# Editing a helical minibinder against glycine cleavage system H protein

A lysine in a protruding loop carries the lipoyl arm of glycine cleavage system H protein. The target here was this protein from Burkholderiales, and the starting design was a 75-residue minibinder set against that loop and the surface beside it. All structures and binding effects described here came from computation, and none was measured.

Target sequence: MTLKYTRDHQWVRQDGEDLATVGITEHGQDVLGEIVSVELPPVGKHLDQGEIAGSVESIKAAVDVSMPIAGVIVEVNEALLAKSELANRAPMEAGWLFRLRISDPRQLAALLDEPAYRQFSAEN

Starting binder: SFLEGYSEEFQRFFRKYRDIFLFWFLNGPSPDSPYSPEEQEEFREALYEGARNPEFKESSRRMLRELRELLARLQ

In the starting model, binder F21, W24, F43, L47 and L64 gathered around target I59, while L47 and A51 met target V36. Binder R44, R52, R61 and R68 paired with target glutamates, and Y48 lay between target E34 and E85. Every edit was made in the binder, and each variant was compared with the parent sequence, meaning the best design up to that point.

## 1. N27F/R44H

N27F/R44H was predicted to bind much worse, and the variant could not be placed reliably on the target. N27 had made no lasting contact, but R44 had formed a salt bridge with target E34. Histidine, shorter and mostly uncharged, would probably not sustain that pairing.

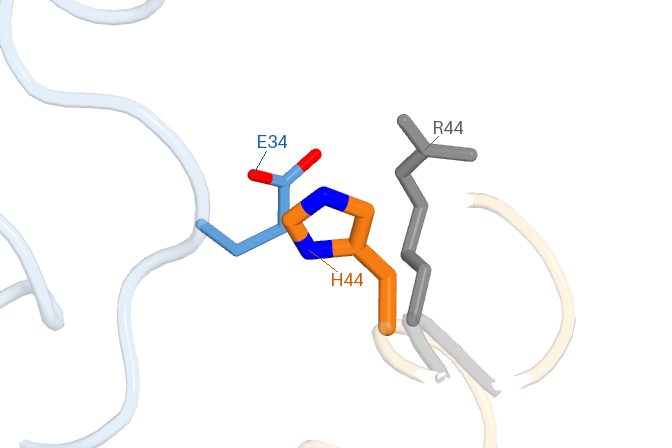
R44H near target E34, overlaid on the earlier pose, with the old side chain gray, the new one orange and target residues blue. Here and below, any dashes link polar atoms that lie close in one sampled model; a bond that most other predictions lack is treated as absent in the text.

## 2. Y48M/R52F

With Y48M/R52F, the modelled interaction got far weaker and the binding geometry became uncertain. Y48 had rested against target E34, E85 and R89 and hydrogen-bonded to N88, while R52 had paired with target E85. The replacements offered neither a hydroxyl nor a positive charge, a likely mismatch for this polar patch.

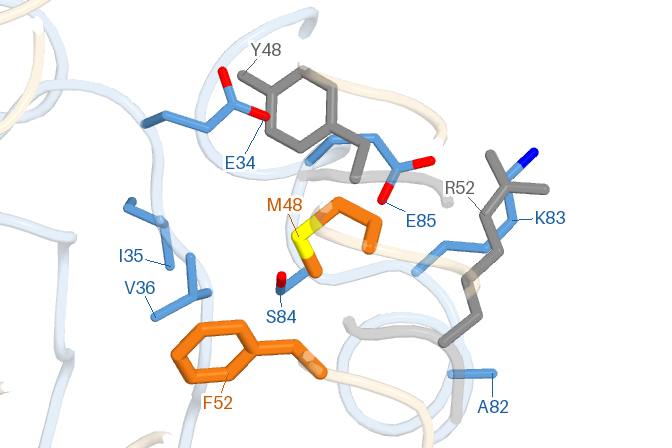
Y48M/R52F near target E34, K83 and E85.

## 3. Y48R/R52K

Y48R/R52K was predicted to be strongly deleterious, leaving no dependable pose. Both new side chains were positive, so charge that complemented target E34 and E85 was apparently not enough. The tyrosine ring or the hydrogen-bonding geometry of R52 may have been needed.

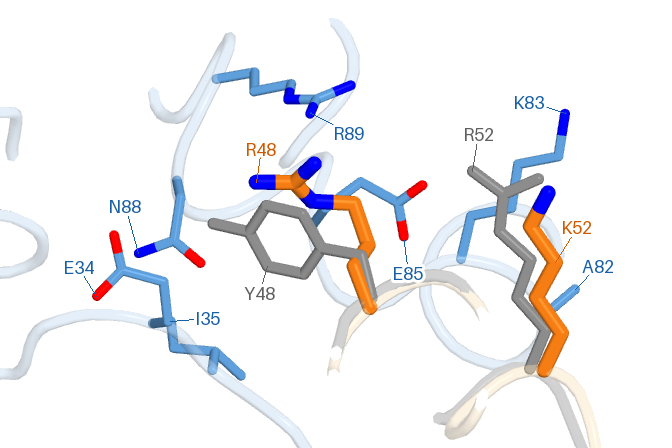
Y48R/R52K overlaid on the earlier pose near target E34, E85 and N88.

## 4. R52D/K57W

Predicted affinity was much lower for R52D/K57W, whose placement was unresolved. Aspartate put a negative charge where R52 had paired with target E85, inviting repulsion. Tryptophan replaced a flexible lysine that had lain against target S37 and hydrogen-bonded to the L81 backbone. Either edit could have been responsible.

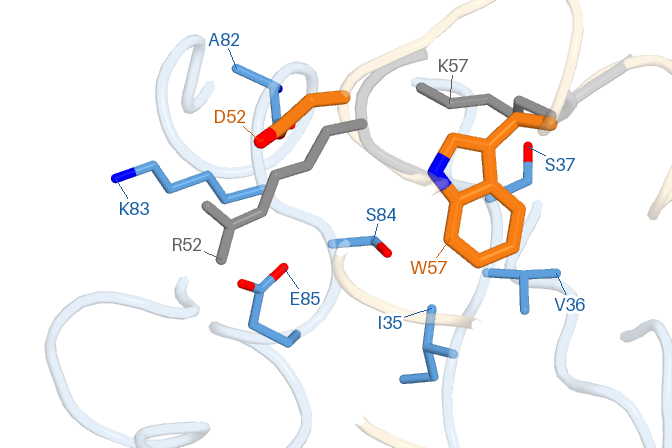
R52D/K57W overlaid on the earlier pose near target S37, K83 and E85.

## 5. R12E/S60L

R12E/S60L was expected to enhance affinity, and it became the parent sequence. Binder S60 had made no persistent contact, whereas leucine reached target V36, and binder R68 also settled against target E57. Position 12 stayed off the interface. Covering the hydrophobic valine was the likelier explanation, although the edits were not tested separately.

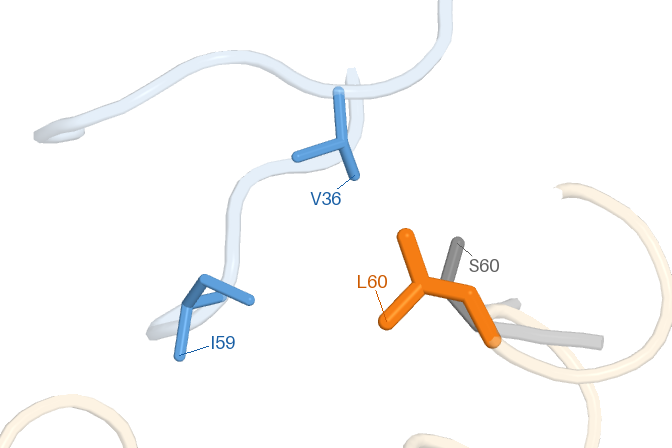
S60L beside target V36 and I59.

## 6. W24E/Y48R

W24E/Y48R was predicted to bind worse. The pose shifted, with binder E24 touching target I59 where W24 had touched E34. R48 formed a salt bridge with target E34 and met V36, but lacked the tyrosine's contacts with E85 and N88. Binder K57 gained a pairing with target E39, while the R52–E85 bridge and F21's contact with I59 disappeared. The new ion pairs seemingly did not compensate for these losses.

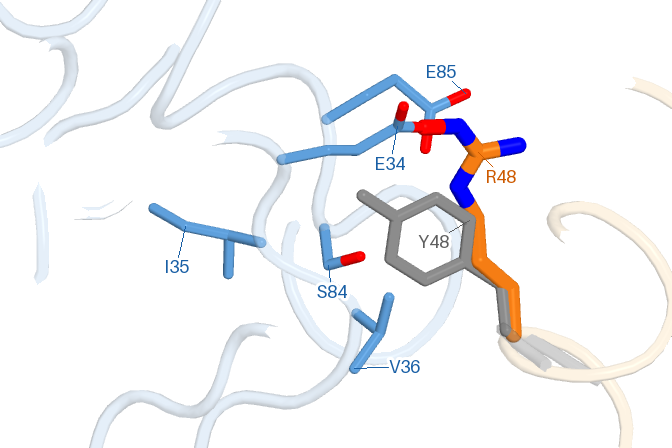
Y48R near target E34, V36 and E85, with the old binder overlaid on the new pose.

## 7. A51L/R62E

The modelled interaction got much stronger with A51L/R62E, and both edits were carried forward. Alanine had only grazed target V36, but leucine sat firmly against it, plausibly filling a gap beside binder L47 and L60. Position 62 made no lasting contact before or after. Binder W24 and F43 gained contact with target I59, and P29 with G33, although K57 lost its hydrogen bond to the target L81 backbone.

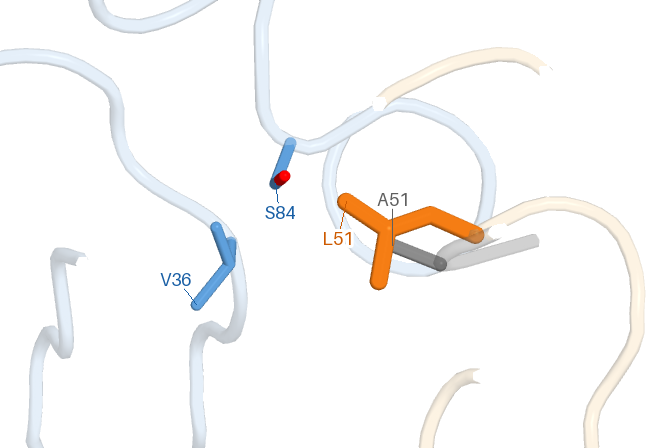
A51L beside target V36 and S84.

## 8. E4D/E8P

E4D/E8P was predicted to be roughly neutral and was not retained. Both positions lay near the binder's N-terminus, and neither the old nor the new residues engaged the target.

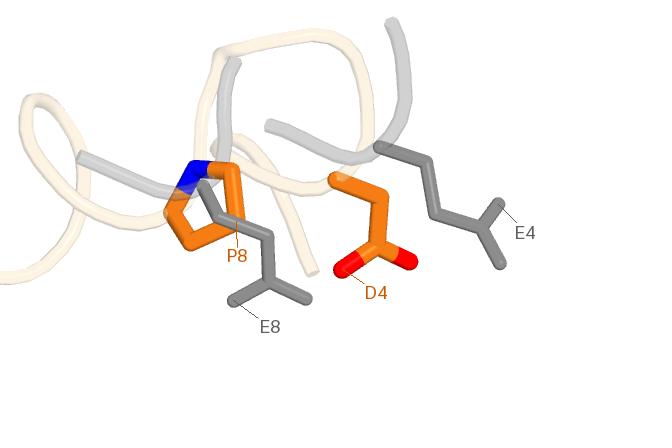
E4D/E8P, with no target residue close enough to be drawn.

## 9. L60D/R61M

L60D/R61M was expected to reduce affinity sharply, and no trustworthy pose emerged. Aspartate placed a charge where leucine had covered target V36, while methionine could not replace R61's salt bridges with target E39 and E57. Hydrophobic and electrostatic complementarity were probably both damaged.

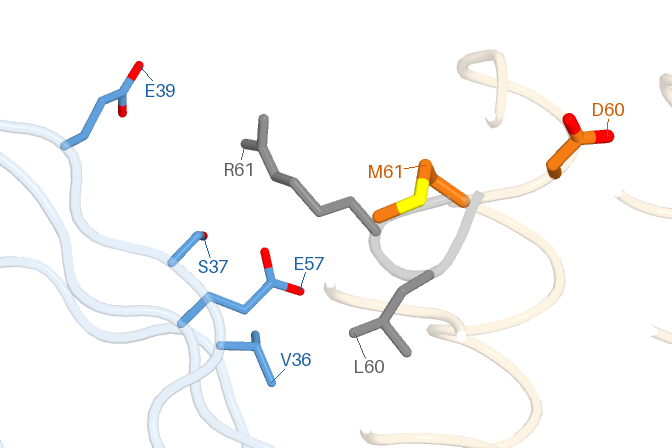
L60D/R61M near target V36, S37, E39 and E57.

## 10. F43M/L71K

Predicted affinity was higher with F43M/L71K, which became the parent sequence. Binder F43 had touched target I59, but methionine did not, and L47 also lost contact with I59. Position 71 was away from the target in both designs. The contacts did not explain the improvement.

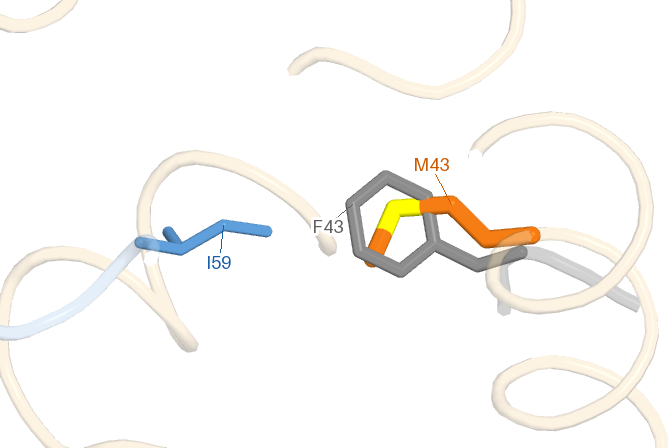
F43M near target I59.

## 11. L47S/Y48W

L47S/Y48W was predicted to bind far worse. Serine gave up L47's contact with target V36. Tryptophan still lay against target E34, I35 and E85, but lacked the tyrosine's hydrogen bonds to E34 and the I35 backbone, suggesting that a ring alone might not suffice. Binder E45 gained a salt bridge with target R89, while F21 left target I59 and R61 lost its pairing with E39.

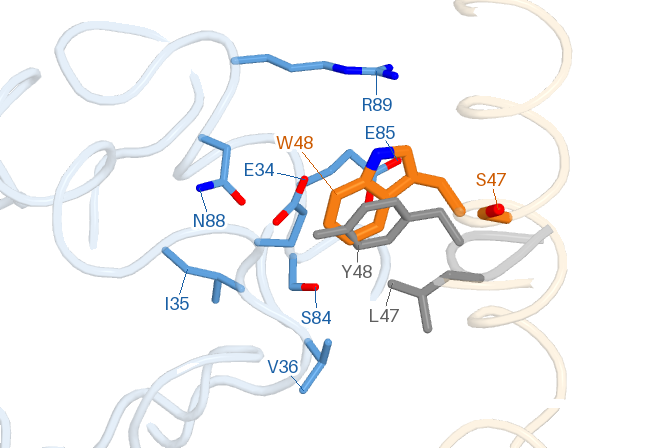
L47S/Y48W near target E34, I35, V36 and E85.

## 12. P29E/L47F

For P29E/L47F, the modelled interaction got much weaker. Proline had rested against target G33, whereas glutamate brought a negative charge close to E34. F47 kept the contact with target V36 and added I59, and binder R61 gained contact with V36 and S37. Repulsion or loss of the proline's rigidity may have outweighed the extra packing, though the larger ring could also have fitted poorly.

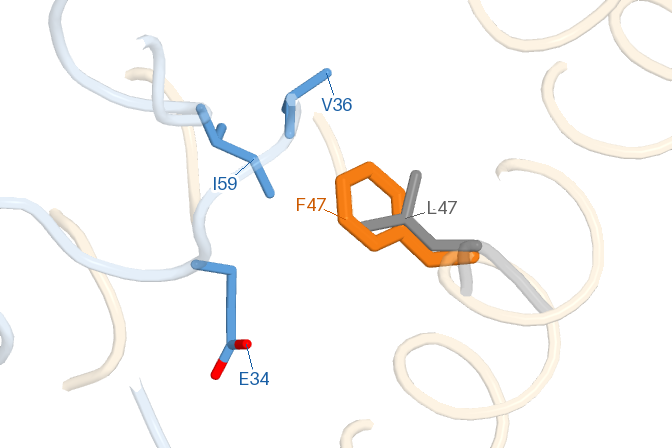
L47F near target E34, V36 and I59.

## 13. R52Y/K57R

R52Y/K57R was predicted to be deleterious. Tyrosine removed a like-charge approach to target K83, but also the salt bridge with E85, and only brushed A82 and K83. R57 skimmed target L81 and A82 instead of resting on S37, and binder R61 lost its salt bridge with target E57. The lost pairings probably mattered more than the relief from repulsion.

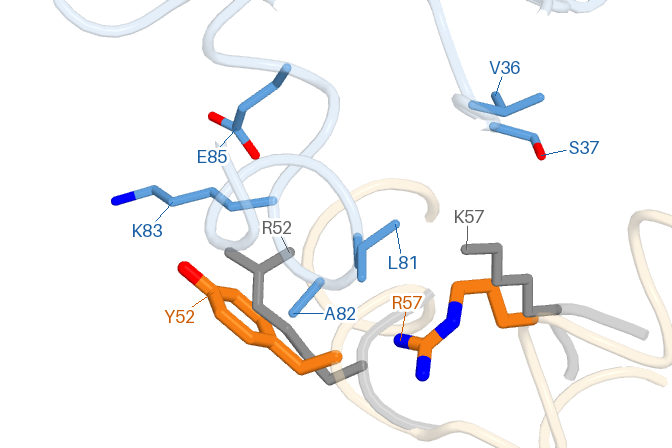
R52Y/K57R near target S37, L81, K83 and E85.

## 14. F25L/R68Y

Predicted affinity fell steeply with F25L/R68Y, and the complex could not be modelled with confidence. F25 had been only lightly in touch with target I59 and K60. R68 had paired with target E57 and hydrogen-bonded to the S58 backbone, so its replacement by uncharged tyrosine seemed the larger loss.

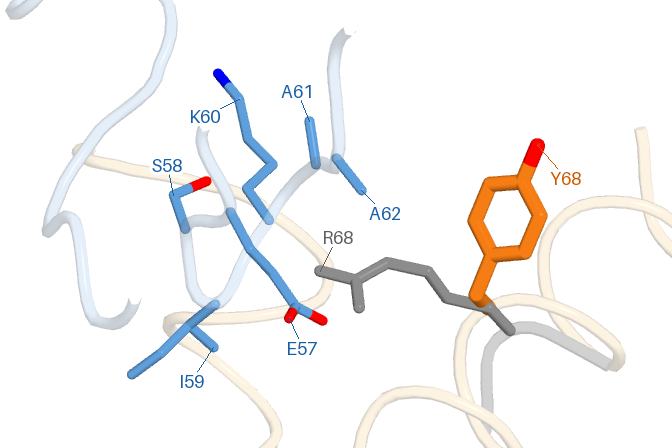
R68Y overlaid on the earlier pose near target E57, S58 and I59.

## 15. R52M/R68N

R52M/R68N was expected to reduce affinity greatly, and its position on the target was uncertain. The edits removed the charges facing target E85 and E57, on opposite sides of the site. Asparagine could still donate hydrogen bonds, but was probably too short to reach the target S58 backbone.

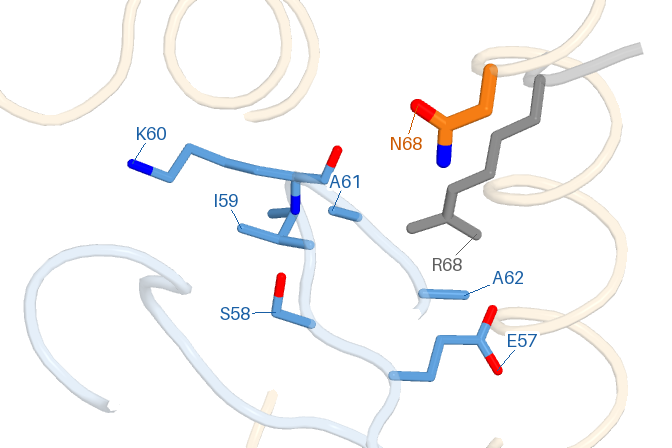
R68N near target E57, S58 and I59.

## 16. L60F/E69A

L60F/E69A was predicted to bind much worse. Phenylalanine touched target I59 as well as V36, while position 69 stayed off the interface. Binder R61 and R68 gained contact with target S37 and K60, respectively, but F21 left target I59, R44 no longer lay against E34, and L47 left V36. The bulkier ring may have pushed its neighbours out of place.

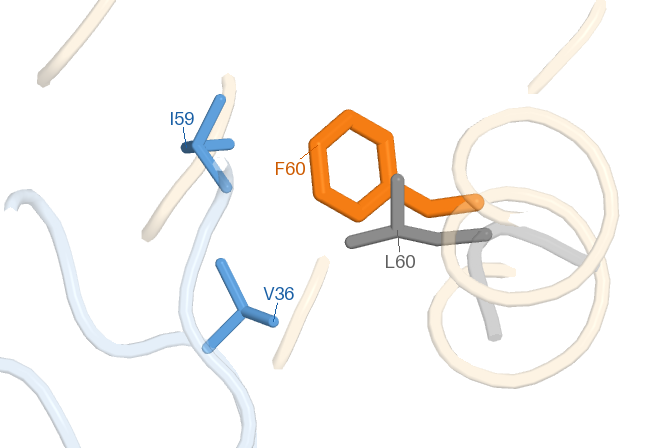
L60F beside target V36 and I59.

## The final design and what the target favored

The best design was the variant from trial 10, which carried R12E/F43M/A51L/S60L/R62E/L71K. It had a confidently modelled interface and was predicted to bind far better than the starting design.

Final binder: SFLEGYSEEFQEFFRKYRDIFLFWFLNGPSPDSPYSPEEQEEMREALYEGLRNPEFKESLREMLRELRELKARLQ

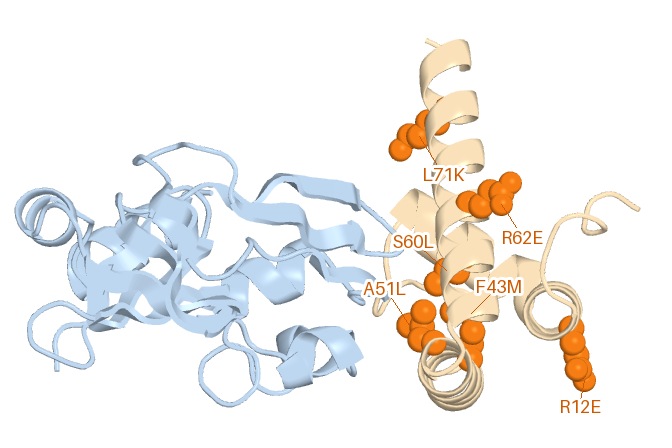
The final complex, with the target pale blue, the binder pale orange and side chains that differ from the start shown as orange spheres.

The predictions favored a hydrophobic centre, with leucines at binder positions 47, 51 and 60 around target V36, and binder F21, W24 and L64 against target I59. Around it, they favored arginines facing glutamates: binder R44 with target E34, R52 with E85, R61 with E39 and E57, and R68 with E57 and the S58 backbone. Tyrosine suited binder position 48, where it combined packing with hydrogen bonds to target E34 and the I35 backbone. Binder P29 and K57 completed the rim against target G33 and S37.

Because edits came in pairs, each positional preference remained an inference. Taken together, the predictions argued against replacing Y48 or the interface arginines, placing acidic side chains near target E34 or E85, and exchanging the leucines at 47 and 60 for either small polar residues or bulkier rings.